Redesigning a nanobody against L-rhamnose mutarotase, one step at a time

The target is L-rhamnose mutarotase from Streptomyces, an enzyme that interconverts the two ring forms of the sugar L-rhamnose. The chain used here may be one domain of it.

Target sequence: MRDFAFTLPIPDERVQELRDLLTEVRRPERISGLARRARHAGYHRERMFVQTGESGSFLIVYLEFDEDTDPLEFQKRLMSYQDEWTAWWDPQYTSFFQGDLAPHAELLFAWDHDE

The binder is a nanobody, a single antibody domain that reaches its target mainly through three loops, CDR1, CDR2 and CDR3.

Starting nanobody sequence: QVQLQESGGGLVQPGGSLRLSCAASGSKYPIFVMGWYRQVPGKERELVATISIDGKIVFADSARGRFTISRGNAKNTVYLQMNNLKPEDTAVYYCWSLKYIGVLLSTWGQGTQVTVSS

Structure prediction before any mutation:
């Protein structure tokens, strides 16, 4: 896979907490940790969105990989990377995750202007 | 549902030792990481130590050299040996676990109080 996406329901009252966490991770001393883990796991781009409506709030995540990547290999690389940054990030980020998570999104269409 | 049960907290004099234990139950999936975080009232939880199922350990600088972390043979129990305890180690210590079920999913214990006071 070159593209990986998923969505998660987020409690409406915790959306601001998620924004604050994402603001902190962008600080120079924090963002380098994300970059190291991303390089180890094989992705070079991450996009995170929140969508809020009458049906609730949803976190949308998109990753773009350097190469066509086996999902099992991605999982192994992601889980095996453990350092002080992941020990700070993972407990906070996974606190938004609940046991009944939606499956990964199926890519239906991709198009690039220069291809 | 994973449940985490901490034990071993208490009151100890400076320079003393405590051993914390955490047992996980109710998981159908391997628990990839287990560890300990601590919290002083009014502050955020901070890392103490984590250990992965394959033995990789992460320590906070404040714990390095004084604390030891290990997992039990079945890998569903984690232990924190705390030596040379100092008043600044006073906190609620929370067990934490991380597993994979298609995404990363974590669980917190209810916490055990550690008090270091003369």
């Amino acid at each position: 896979m070159r593209d990986f996406a998923f969505t998660l329901p987020i409690p409406d009252e915790r959306v601001q907490e998620l924004r604050d966490l994402l603001t902190e991770v962008r600080r120079p001393e924090r963002i380098s940790g994300l970059a190291r883990r991303a390089r180890h796991a094989g992705y070079h781009r991450e996009r995170m969105f929140v969508q809020t409506g009458e049906s609730g709030s949803f976190l949308i995540v998109y990753l773009e990989f350097d190469e066509d990547t086996d999902p099992l290999e991605f999982q192994k690389r992601l889980m095996s990377y453990q350092d002080e940054w992941t020990a700070w990030w993972d407990p906070q980020y996974t606190s938004f995750f609940q046991g009944d998570l939606a499956p990964h999104a199926e890519l239906l269409f991709a198009w690039d202007h220069d291809e | 549902q994973v449940q985490l049960q901490e034990s071993g907290g208490g009151l100890v004099q400076p320079g003393g030792s405590l051993r914390l234990s955490c047992a996980a139950s109710g998981s159908k999936y391997p628990i990839f990481v287990m560890g300990w975080y601590r919290q002083v009232p009014g502050k955020e939880r901070e890392l103490v130590a984590t250990i992965s199922i394959d033995g990789k350990i992460v320590f906070a600088d404040s714990a390095r050299g004084r604390f030891t972390i290990s997992r039990g043979n079945a890998k569903n129990t984690v232990y924190l040996q705390m030596n040379n305890l100092k008043p600044e180690d006073t906190a609620v210590y929370y067990c934490w676990s991380l597993k994979y079920i298609g995404v990363l999913l974590s669980t917190w214990g209810q916490g055990t109080q550690v008090t270091v006071s003369s």

Residue numbers count straight along each chain. The structures are computed, and the effect of each sequence change is inferred from a structure prediction model's view of the interface; nothing here was measured.

In the starting model, the nanobody sits against a mostly greasy patch of the target with polar and acidic edges. CDR3 covers the middle: Tyr100 rests on the target's Gln75 and Met79, Val103 and Leu105 reach its Phe97, Trp96 lies on its Asp90 and Pro91, and Ser106 hydrogen-bonds to its Thr94. Phe32 in CDR1 touches the target's Met79, Ser80 and Gln82. In CDR2, Lys56 and Val58 meet Gln82, and Val58 also reaches the acidic pair Asp83 and Glu84. Framework residues Tyr37, Leu47 and Trp108 add contacts around the target's Ala87 and Pro91. Each step below makes one or more substitutions in the running best, the most favored design so far.

The first step changes two neighbors in CDR1, phenylalanine 32 to valine and valine 33 to asparagine. The pair is predicted to bind worse than the starting design, which remains the running best. Phe32 had touched the target's Met79, Ser80 and Gln82, while Val32 keeps only Met79. Asn33 still touches Gln82 and adds a hydrogen bond to it, but Val58 loses its own contact there. A likely reason for the result is that valine is too small to replace the phenylalanine ring.

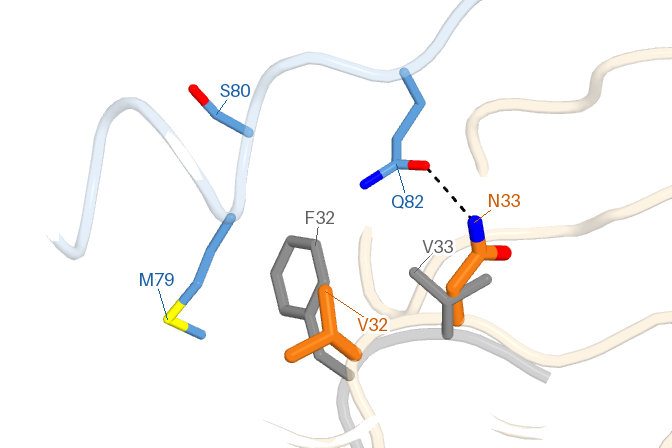
Phenylalanine 32 to valine and valine 33 to asparagine, near the target's Met79, Ser80 and Gln82, with the old side chains in gray, the new ones in orange and the target's residues in blue. In every panel, a dashed line is a polar contact in that particular model; the description keeps to bonds found in a majority of the models.

The second step combines phenylalanine 32 to tyrosine in CDR1 with tyrosine 100 to tryptophan in CDR3. This design is favored by the calculation over the start and becomes the running best. Tyr32 keeps Met79 and gains a hydrogen bond to the target's Gln75. Trp100 spreads across Phe4, Phe74, Gln75, Leu78 and Met79, where Tyr100 had touched only Gln75 and Met79, and it also hydrogen-bonds to Gln75. The larger aromatic surface of tryptophan probably suits this greasy patch, though the two substitutions were not separated.

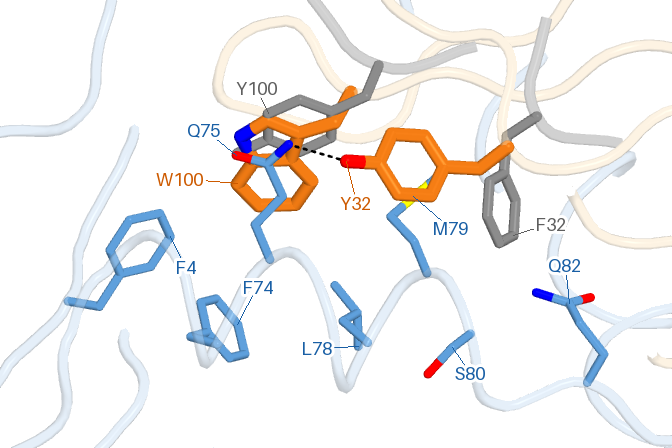
Phenylalanine 32 to tyrosine and tyrosine 100 to tryptophan, near the target's Phe4, Phe74, Gln75, Leu78, Met79, Ser80 and Gln82.

Next come tyrosine 32 to valine and, in CDR3, valine 103 to phenylalanine. Together they are predicted to weaken binding, so the running best stands. Val32 still touches the target's Met79 but has no hydroxyl, and the hydrogen bond to Gln75 disappears, which may be part of the cost. Phe103 trades contact with the target's Phe6 for Phe97 while keeping Leu101. Trp100 also loses Phe4 and Phe74.

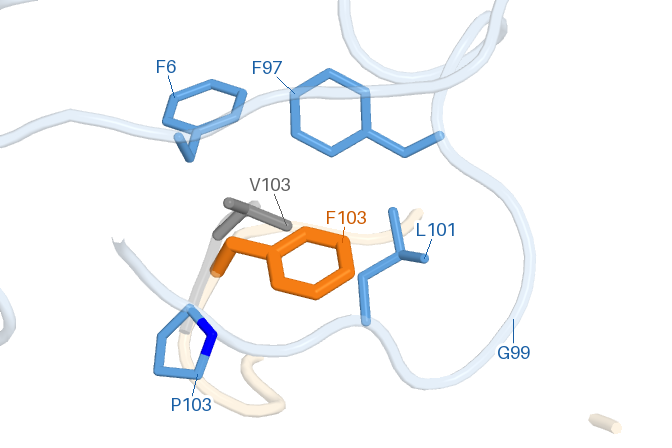
Valine 103 to phenylalanine, near the target's Phe6, Phe97, Gly99, Leu101 and Pro103.

The fourth step makes two CDR3 substitutions, lysine 99 to isoleucine and leucine 105 to arginine. The calculation favors the result, and it becomes the running best. Residue 99 lies at the edge of the interface, only grazing the target's Met79 both before and after. Leu105 had made slight contact with Thr94, Phe97 and Gly99, whereas the side chain of Arg105 hydrogen-bonds to the backbone of Gly99. That bond, which leucine cannot form, is a plausible source of the gain.

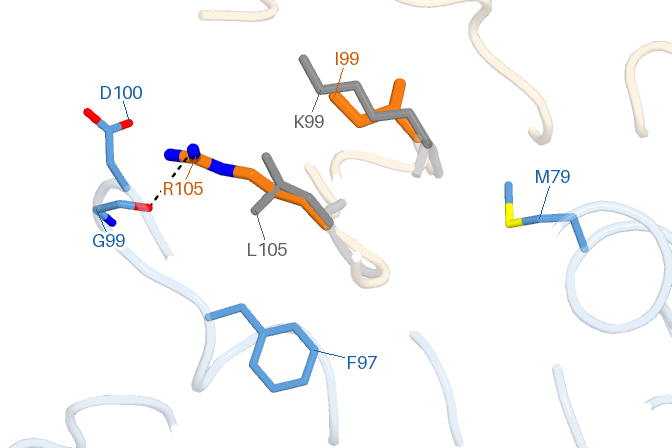
Lysine 99 to isoleucine and leucine 105 to arginine, near the target's Met79, Phe97, Gly99 and Asp100.

The next pair is valine 58 to tyrosine in CDR2 and glycine 102 to tryptophan in CDR3. It is predicted to bind far worse, and the running best is unchanged. Tyr58 keeps the target's Asp83 and Glu84 and hydrogen-bonds to the backbone of Glu84, but no longer touches Gln82. Trp102 lands on the target's Pro103, where Gly102 had only grazed Phe4. Perhaps so large a side chain is hard to fit in place of glycine, but the contacts do not settle which substitution matters.

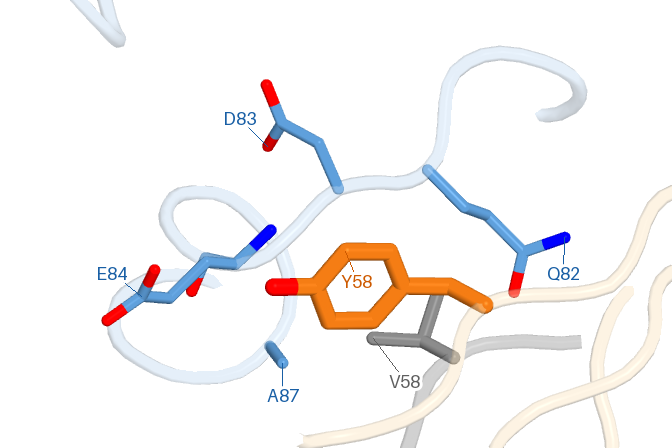
Valine 58 to tyrosine, near the target's Gln82, Asp83, Glu84 and Ala87.

Four substitutions follow: valine 58 to lysine, isoleucine 99 to leucine, leucine 104 to phenylalanine and arginine 105 to asparagine. The set is strongly disfavored by the calculation, leaving the running best in place. Before the change, Val58 met the target's Gln82, Asp83 and Glu84, Leu104 met Leu78 and Met79, and Arg105 held the backbone of Gly99. Afterward the model cannot place the binder reliably, so no new contacts can be read. A positive lysine beside two acidic residues might have been expected to help, so the result remains unexplained.

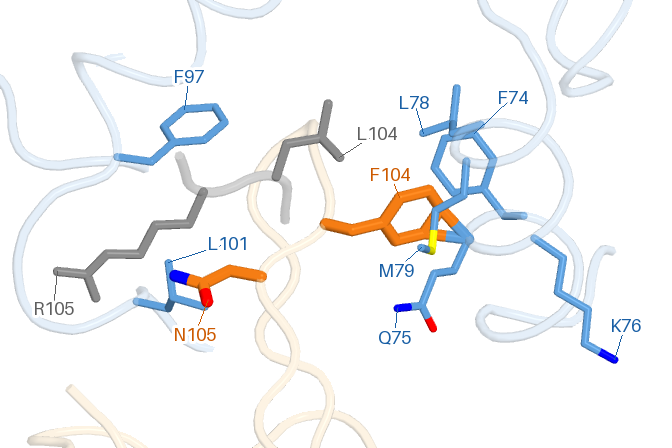
Leucine 104 to phenylalanine and arginine 105 to asparagine, near the target's Phe74, Gln75, Lys76, Leu78, Met79, Phe97 and Leu101.

Valine 33 to tyrosine in CDR1 is now joined with valine 58 to proline in CDR2. Binding is predicted to be far weaker, and the running best holds. Tyr33 gains a good deal on paper: contact with the target's Met79, Ser80 and Gln82, and hydrogen bonds to the backbone of the first two. Pro58, however, keeps only Gln82 and loses Asp83 and Glu84, while Trp96 lets go of Asp90. Those losses may outweigh the new contacts, but the size of the drop is not explained by them.

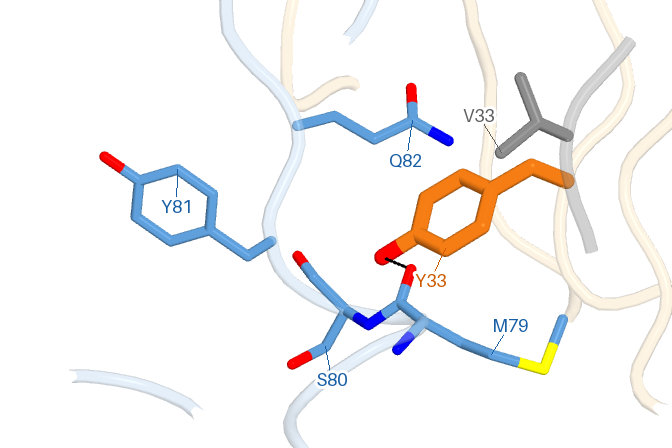
Valine 33 to tyrosine, near the target's Met79, Ser80, Tyr81 and Gln82.

The next step has four substitutions: tyrosine 32 to arginine, phenylalanine 59 to leucine, valine 103 to serine and serine 106 to glutamine. As a group they are predicted to bind worse, and the running best carries on. Arg32 still touches the target's Met79, and Leu59 grazes Glu84 just as Phe59 did. Gln106 keeps the hydrogen bond to Thr94 and adds contact with Pro91. Ser103 loses Phe6, though it keeps Phe97 and touches Leu101. One possible reason is that small, polar serine suits this greasy pocket less well than valine.

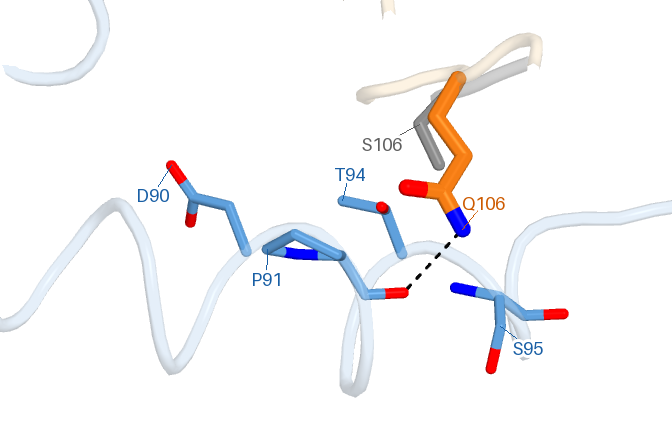
Serine 106 to glutamine, near the target's Asp90, Pro91, Thr94 and Ser95.

Two CDR3 positions shrink in the following step, valine 103 to alanine and arginine 105 to serine. The design is disfavored by the calculation and does not replace the running best. Val103 had rested on the target's Phe6 and Phe97, but Ala103 merely brushes Leu101. Ser105 loses the hydrogen bond to the backbone of Gly99 and only grazes Thr94. Both new side chains are probably too short to reach what the old ones held.

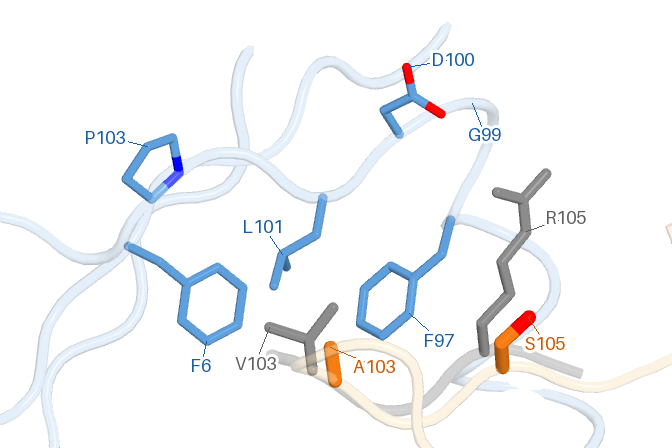
Valine 103 to alanine and arginine 105 to serine, near the target's Phe6, Phe97, Gly99, Asp100, Leu101 and Pro103.

Next, tyrosine 32 to phenylalanine, phenylalanine 59 to arginine, arginine 105 to lysine and serine 106 to asparagine are made together. The combination is predicted to bind far worse, so the running best remains. Yet several contacts look sound. Phe32 touches the target's Gln75 and Met79, Lys105 keeps the hydrogen bond to the backbone of Gly99 and adds a salt bridge with Asp100, and Asn106 still bonds to Thr94. Arg59 makes no lasting contact, but Phe59 had barely made any. The contacts do not account for this outcome.

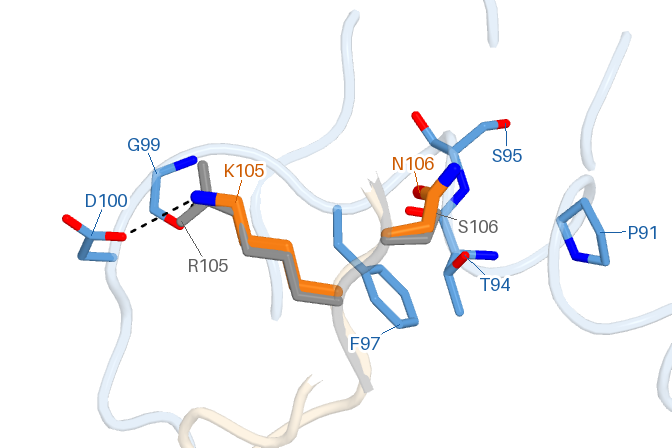
Arginine 105 to lysine and serine 106 to asparagine, near the target's Pro91, Thr94, Ser95, Phe97, Gly99 and Asp100.

Another set of four brings tyrosine 32 to glutamine, phenylalanine 59 to leucine, isoleucine 99 to asparagine and serine 106 to aspartate. It is predicted to weaken binding greatly, and the running best is kept. Previously Tyr32 rested on the target's Met79, Ile99 grazed the same residue, and Ser106 hydrogen-bonded to Thr94. The new model offers no dependable placement for any of the four. Polar side chains at 32 and 99 may be poor company for greasy Met79, but this remains a guess.

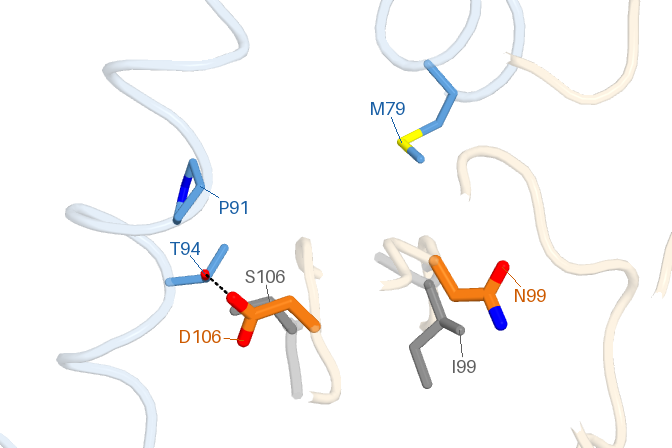
Isoleucine 99 to asparagine and serine 106 to aspartate, near the target's Met79, Pro91 and Thr94.

The step after that pairs phenylalanine 59 to valine with leucine 98 to alanine in CDR3. Worse binding is predicted, and the running best stays. Residue 59 grazes the target's Glu84 either way. Leu98 had rested on Met79, but Ala98 makes no steady contact, probably because it is too small to reach. Leu104 picks up Asp90 and Thr94, while Val33 loses Gln82.

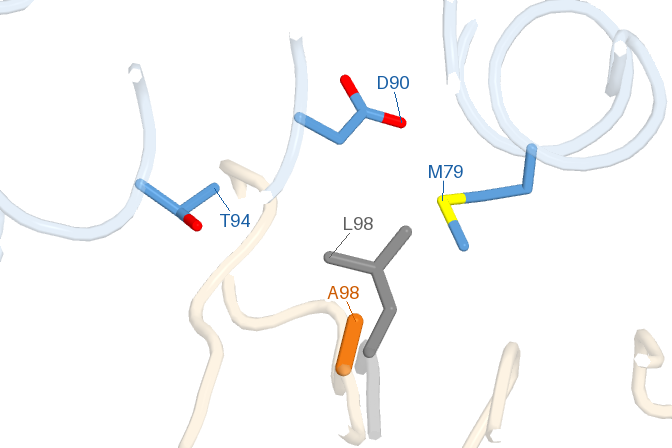
Leucine 98 to alanine, near the target's Met79, Asp90 and Thr94.

Tyrosine 32 to methionine and arginine 105 to isoleucine come next. The calculation disfavors the pair, and the running best is retained. Met32 still touches the target's Met79, so little changes in that contact. Ile105 only grazes Thr94 and Phe97, and the hydrogen bond to the backbone of Gly99 is gone. A purely greasy side chain cannot make that bond, which may explain part of the loss.

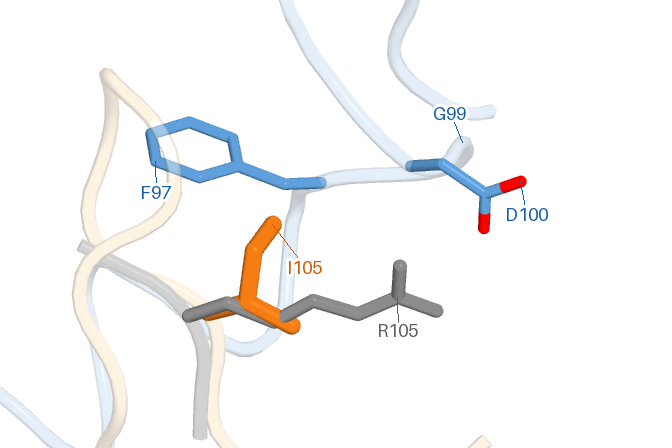
Arginine 105 to isoleucine, near the target's Phe97, Gly99 and Asp100.

Four CDR3 residues change at once in the next step: tryptophan 100 to arginine, valine 103 to leucine, leucine 104 to proline and serine 106 to leucine. This design is predicted to bind far worse, and the running best does not move. Trp100 had covered the target's Phe74, Gln75, Leu78 and Met79, with Val103 on Phe6 and Phe97. The new side chains cannot be placed with confidence. Swapping a broad aromatic ring for a charged chain on a greasy surface is a plausible cause, but three other substitutions came with it.

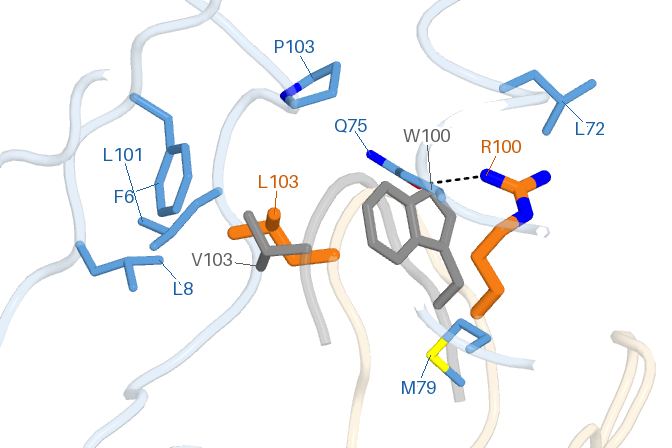
Tryptophan 100 to arginine and valine 103 to leucine, near the target's Phe6, Leu8, Leu72, Gln75, Met79, Leu101 and Pro103.

Phenylalanine 59 to asparagine and leucine 98 to phenylalanine form the following pair. They are strongly disfavored by the calculation, and the running best persists. Phe98 leaves the target's Met79 and settles on Thr94 instead, perhaps because its ring is too bulky for leucine's place. Trp100 loses Leu78 and Val103 loses Phe6. The binder's Arg64 gains a salt bridge with Glu84, which evidently does not rescue the prediction.

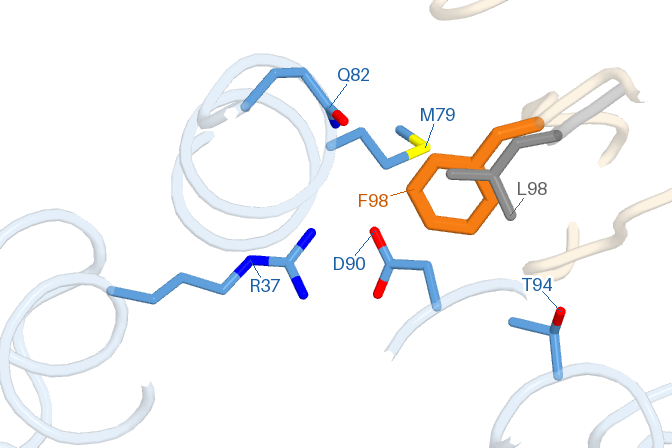
Leucine 98 to phenylalanine, near the target's Arg37, Met79, Gln82, Asp90 and Thr94.

Leucine 104 to asparagine and serine 106 to histidine are tried next. Binding is predicted to be far weaker, leaving the running best as it was. Asn104 keeps the target's Met79 but loses Leu78, and its polar side chain may suit this greasy spot poorly. His106 makes more contacts than Ser106 did, touching Pro91, Thr94 and Ser95 and keeping the hydrogen bond to Thr94. Meanwhile Trp100 loses Leu78 and Val103 loses Phe6.

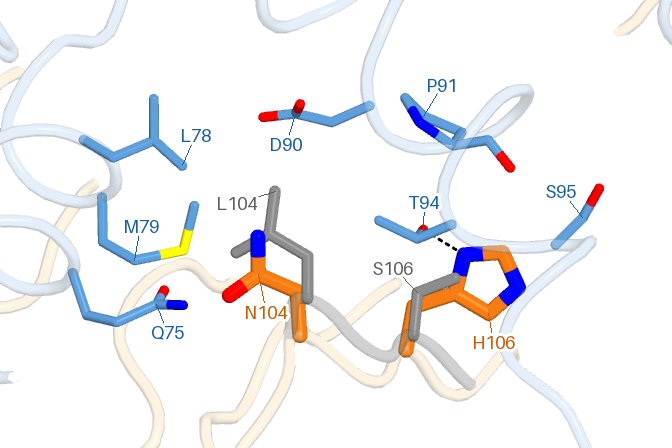
Leucine 104 to asparagine and serine 106 to histidine, near the target's Gln75, Leu78, Met79, Asp90, Pro91, Thr94 and Ser95.

The next step spans two loops, with serine 52 to threonine and valine 58 to histidine in CDR2, and tryptophan 96 to tyrosine and tryptophan 100 to leucine in CDR3. It is predicted to bind far worse, and the running best stays put. Leu100 touches only the target's Gln75, losing Phe74, Leu78, Met79 and the hydrogen bond. Tyr96 drops Asp90, and His58 drops Glu84. Leucine's smaller, non-aromatic side chain probably cannot cover what tryptophan did, though the other substitutions may contribute.

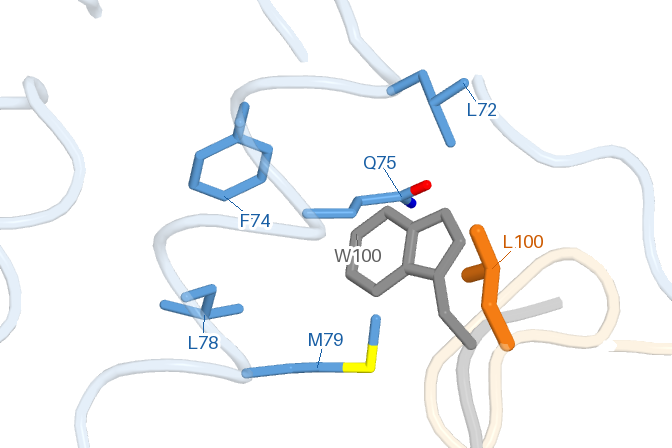
Tryptophan 100 to leucine, near the target's Leu72, Phe74, Gln75, Leu78 and Met79.

Aspartate 54 to glutamate in CDR2 now joins valine 103 to isoleucine, leucine 104 to proline and arginine 105 to lysine in CDR3. The calculation favors this design, which becomes the running best. Ile103 touches the target's Phe4, Phe6, Phe97 and Leu101, where Val103 had only Phe6 and Phe97. Lys105 keeps the hydrogen bond to the backbone of Gly99. Glu54 just grazes Ser80, and Pro104 holds Met79 but gives up Leu78. The slightly larger greasy side chain at 103 is a likely contributor, not a proven one.

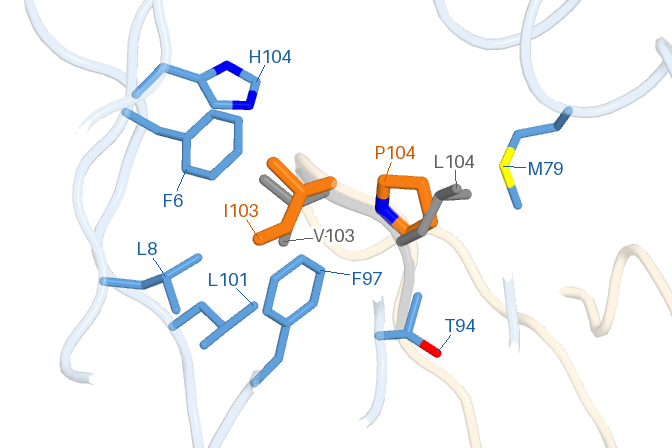
Valine 103 to isoleucine and leucine 104 to proline, near the target's Phe6, Leu8, Met79, Thr94, Phe97, Leu101 and His104.

Then serine 52 to phenylalanine in CDR2 is combined with serine 106 to phenylalanine in CDR3. The pair is predicted to weaken binding greatly, and the running best is not replaced. Ser52 had grazed the target's Gln82, and Ser106 had hydrogen-bonded to Thr94. Neither phenylalanine can be placed reliably in the new model. Phenylalanine's side chain cannot form the bond to Thr94, which may be one part of the problem.

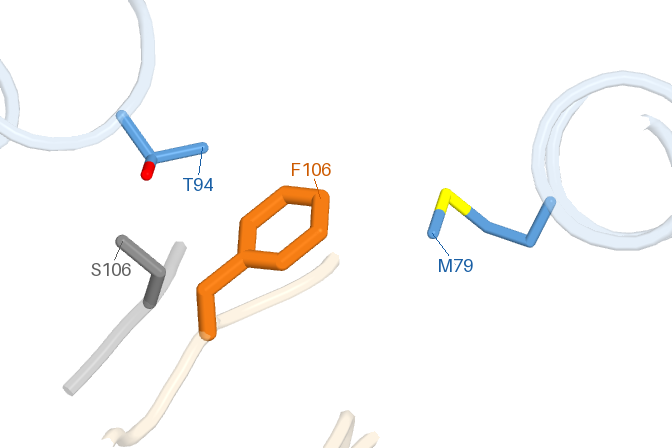
Serine 106 to phenylalanine, near the target's Met79 and Thr94.

No further steps follow, so the overall best is the design with glutamate 54, isoleucine 103, proline 104 and lysine 105, which also carries tyrosine 32, tryptophan 100 and isoleucine 99 from earlier steps. It is predicted to bind far better than the starting nanobody, and its modelled interface is a confident one.

Final nanobody sequence: QVQLQESGGGLVQPGGSLRLSCAASGSKYPIYVMGWYRQVPGKERELVATISIEGKIVFADSARGRFTISRGNAKNTVYLQMNNLKPEDTAVYYCWSLIWIGIPKSTWGQGTQVTVSS

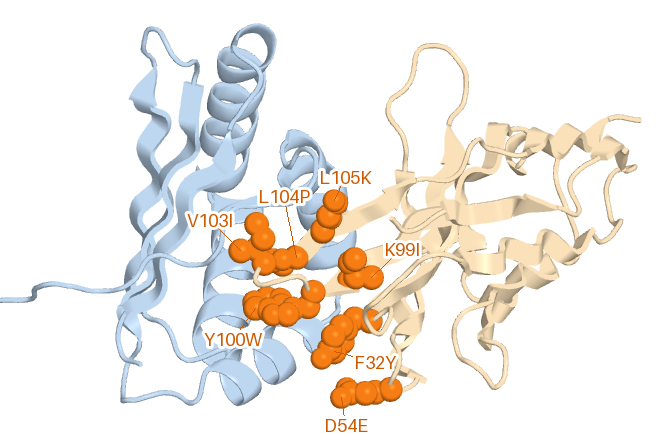
The whole final complex, with the target in pale blue, the nanobody in pale orange and the side chains that differ from the start as orange spheres.

What the predictions favor is a binder that lays a broad, greasy CDR3 across this patch and pins its edges with a few polar contacts. Every step changed at least two residues, so these lessons concern positions seen in company, never in isolation. Position 100 favors tryptophan, which covers the target's Phe74, Leu78 and Met79 and bonds to Gln75; designs with arginine or leucine there fare far worse. Position 103 wants a mid-sized greasy side chain facing Phe4, Phe6, Phe97 and Leu101. Isoleucine is in the best design, while alanine, serine, phenylalanine and leucine all appear in disfavored ones. Leucine at 98 looks worth keeping for Met79, since designs with alanine or phenylalanine do worse.

Position 105 favors a long side chain that can hydrogen-bond to the backbone of Gly99. Arginine and lysine both manage this, though lysine also appears in one poor design, so the bond alone is not enough. Position 104 is less clear, because proline occurs in both a favored design and a strongly disfavored one. At 32, tyrosine is the safest choice on this evidence, and valine, arginine, phenylalanine, glutamine and methionine all occur in designs that lost ground.

Some positions are best left alone. Serine 106, bonded to Thr94, was replaced six ways without a favored result, even when the bond survived. Valine 58, beside Gln82, Asp83 and Glu84, was replaced four ways, each time in a design predicted to be far worse. The broader caution is to avoid charged or undersized side chains on the greasy center, and not to trust extra contacts by themselves, since several designs gained them and were still predicted to bind worse.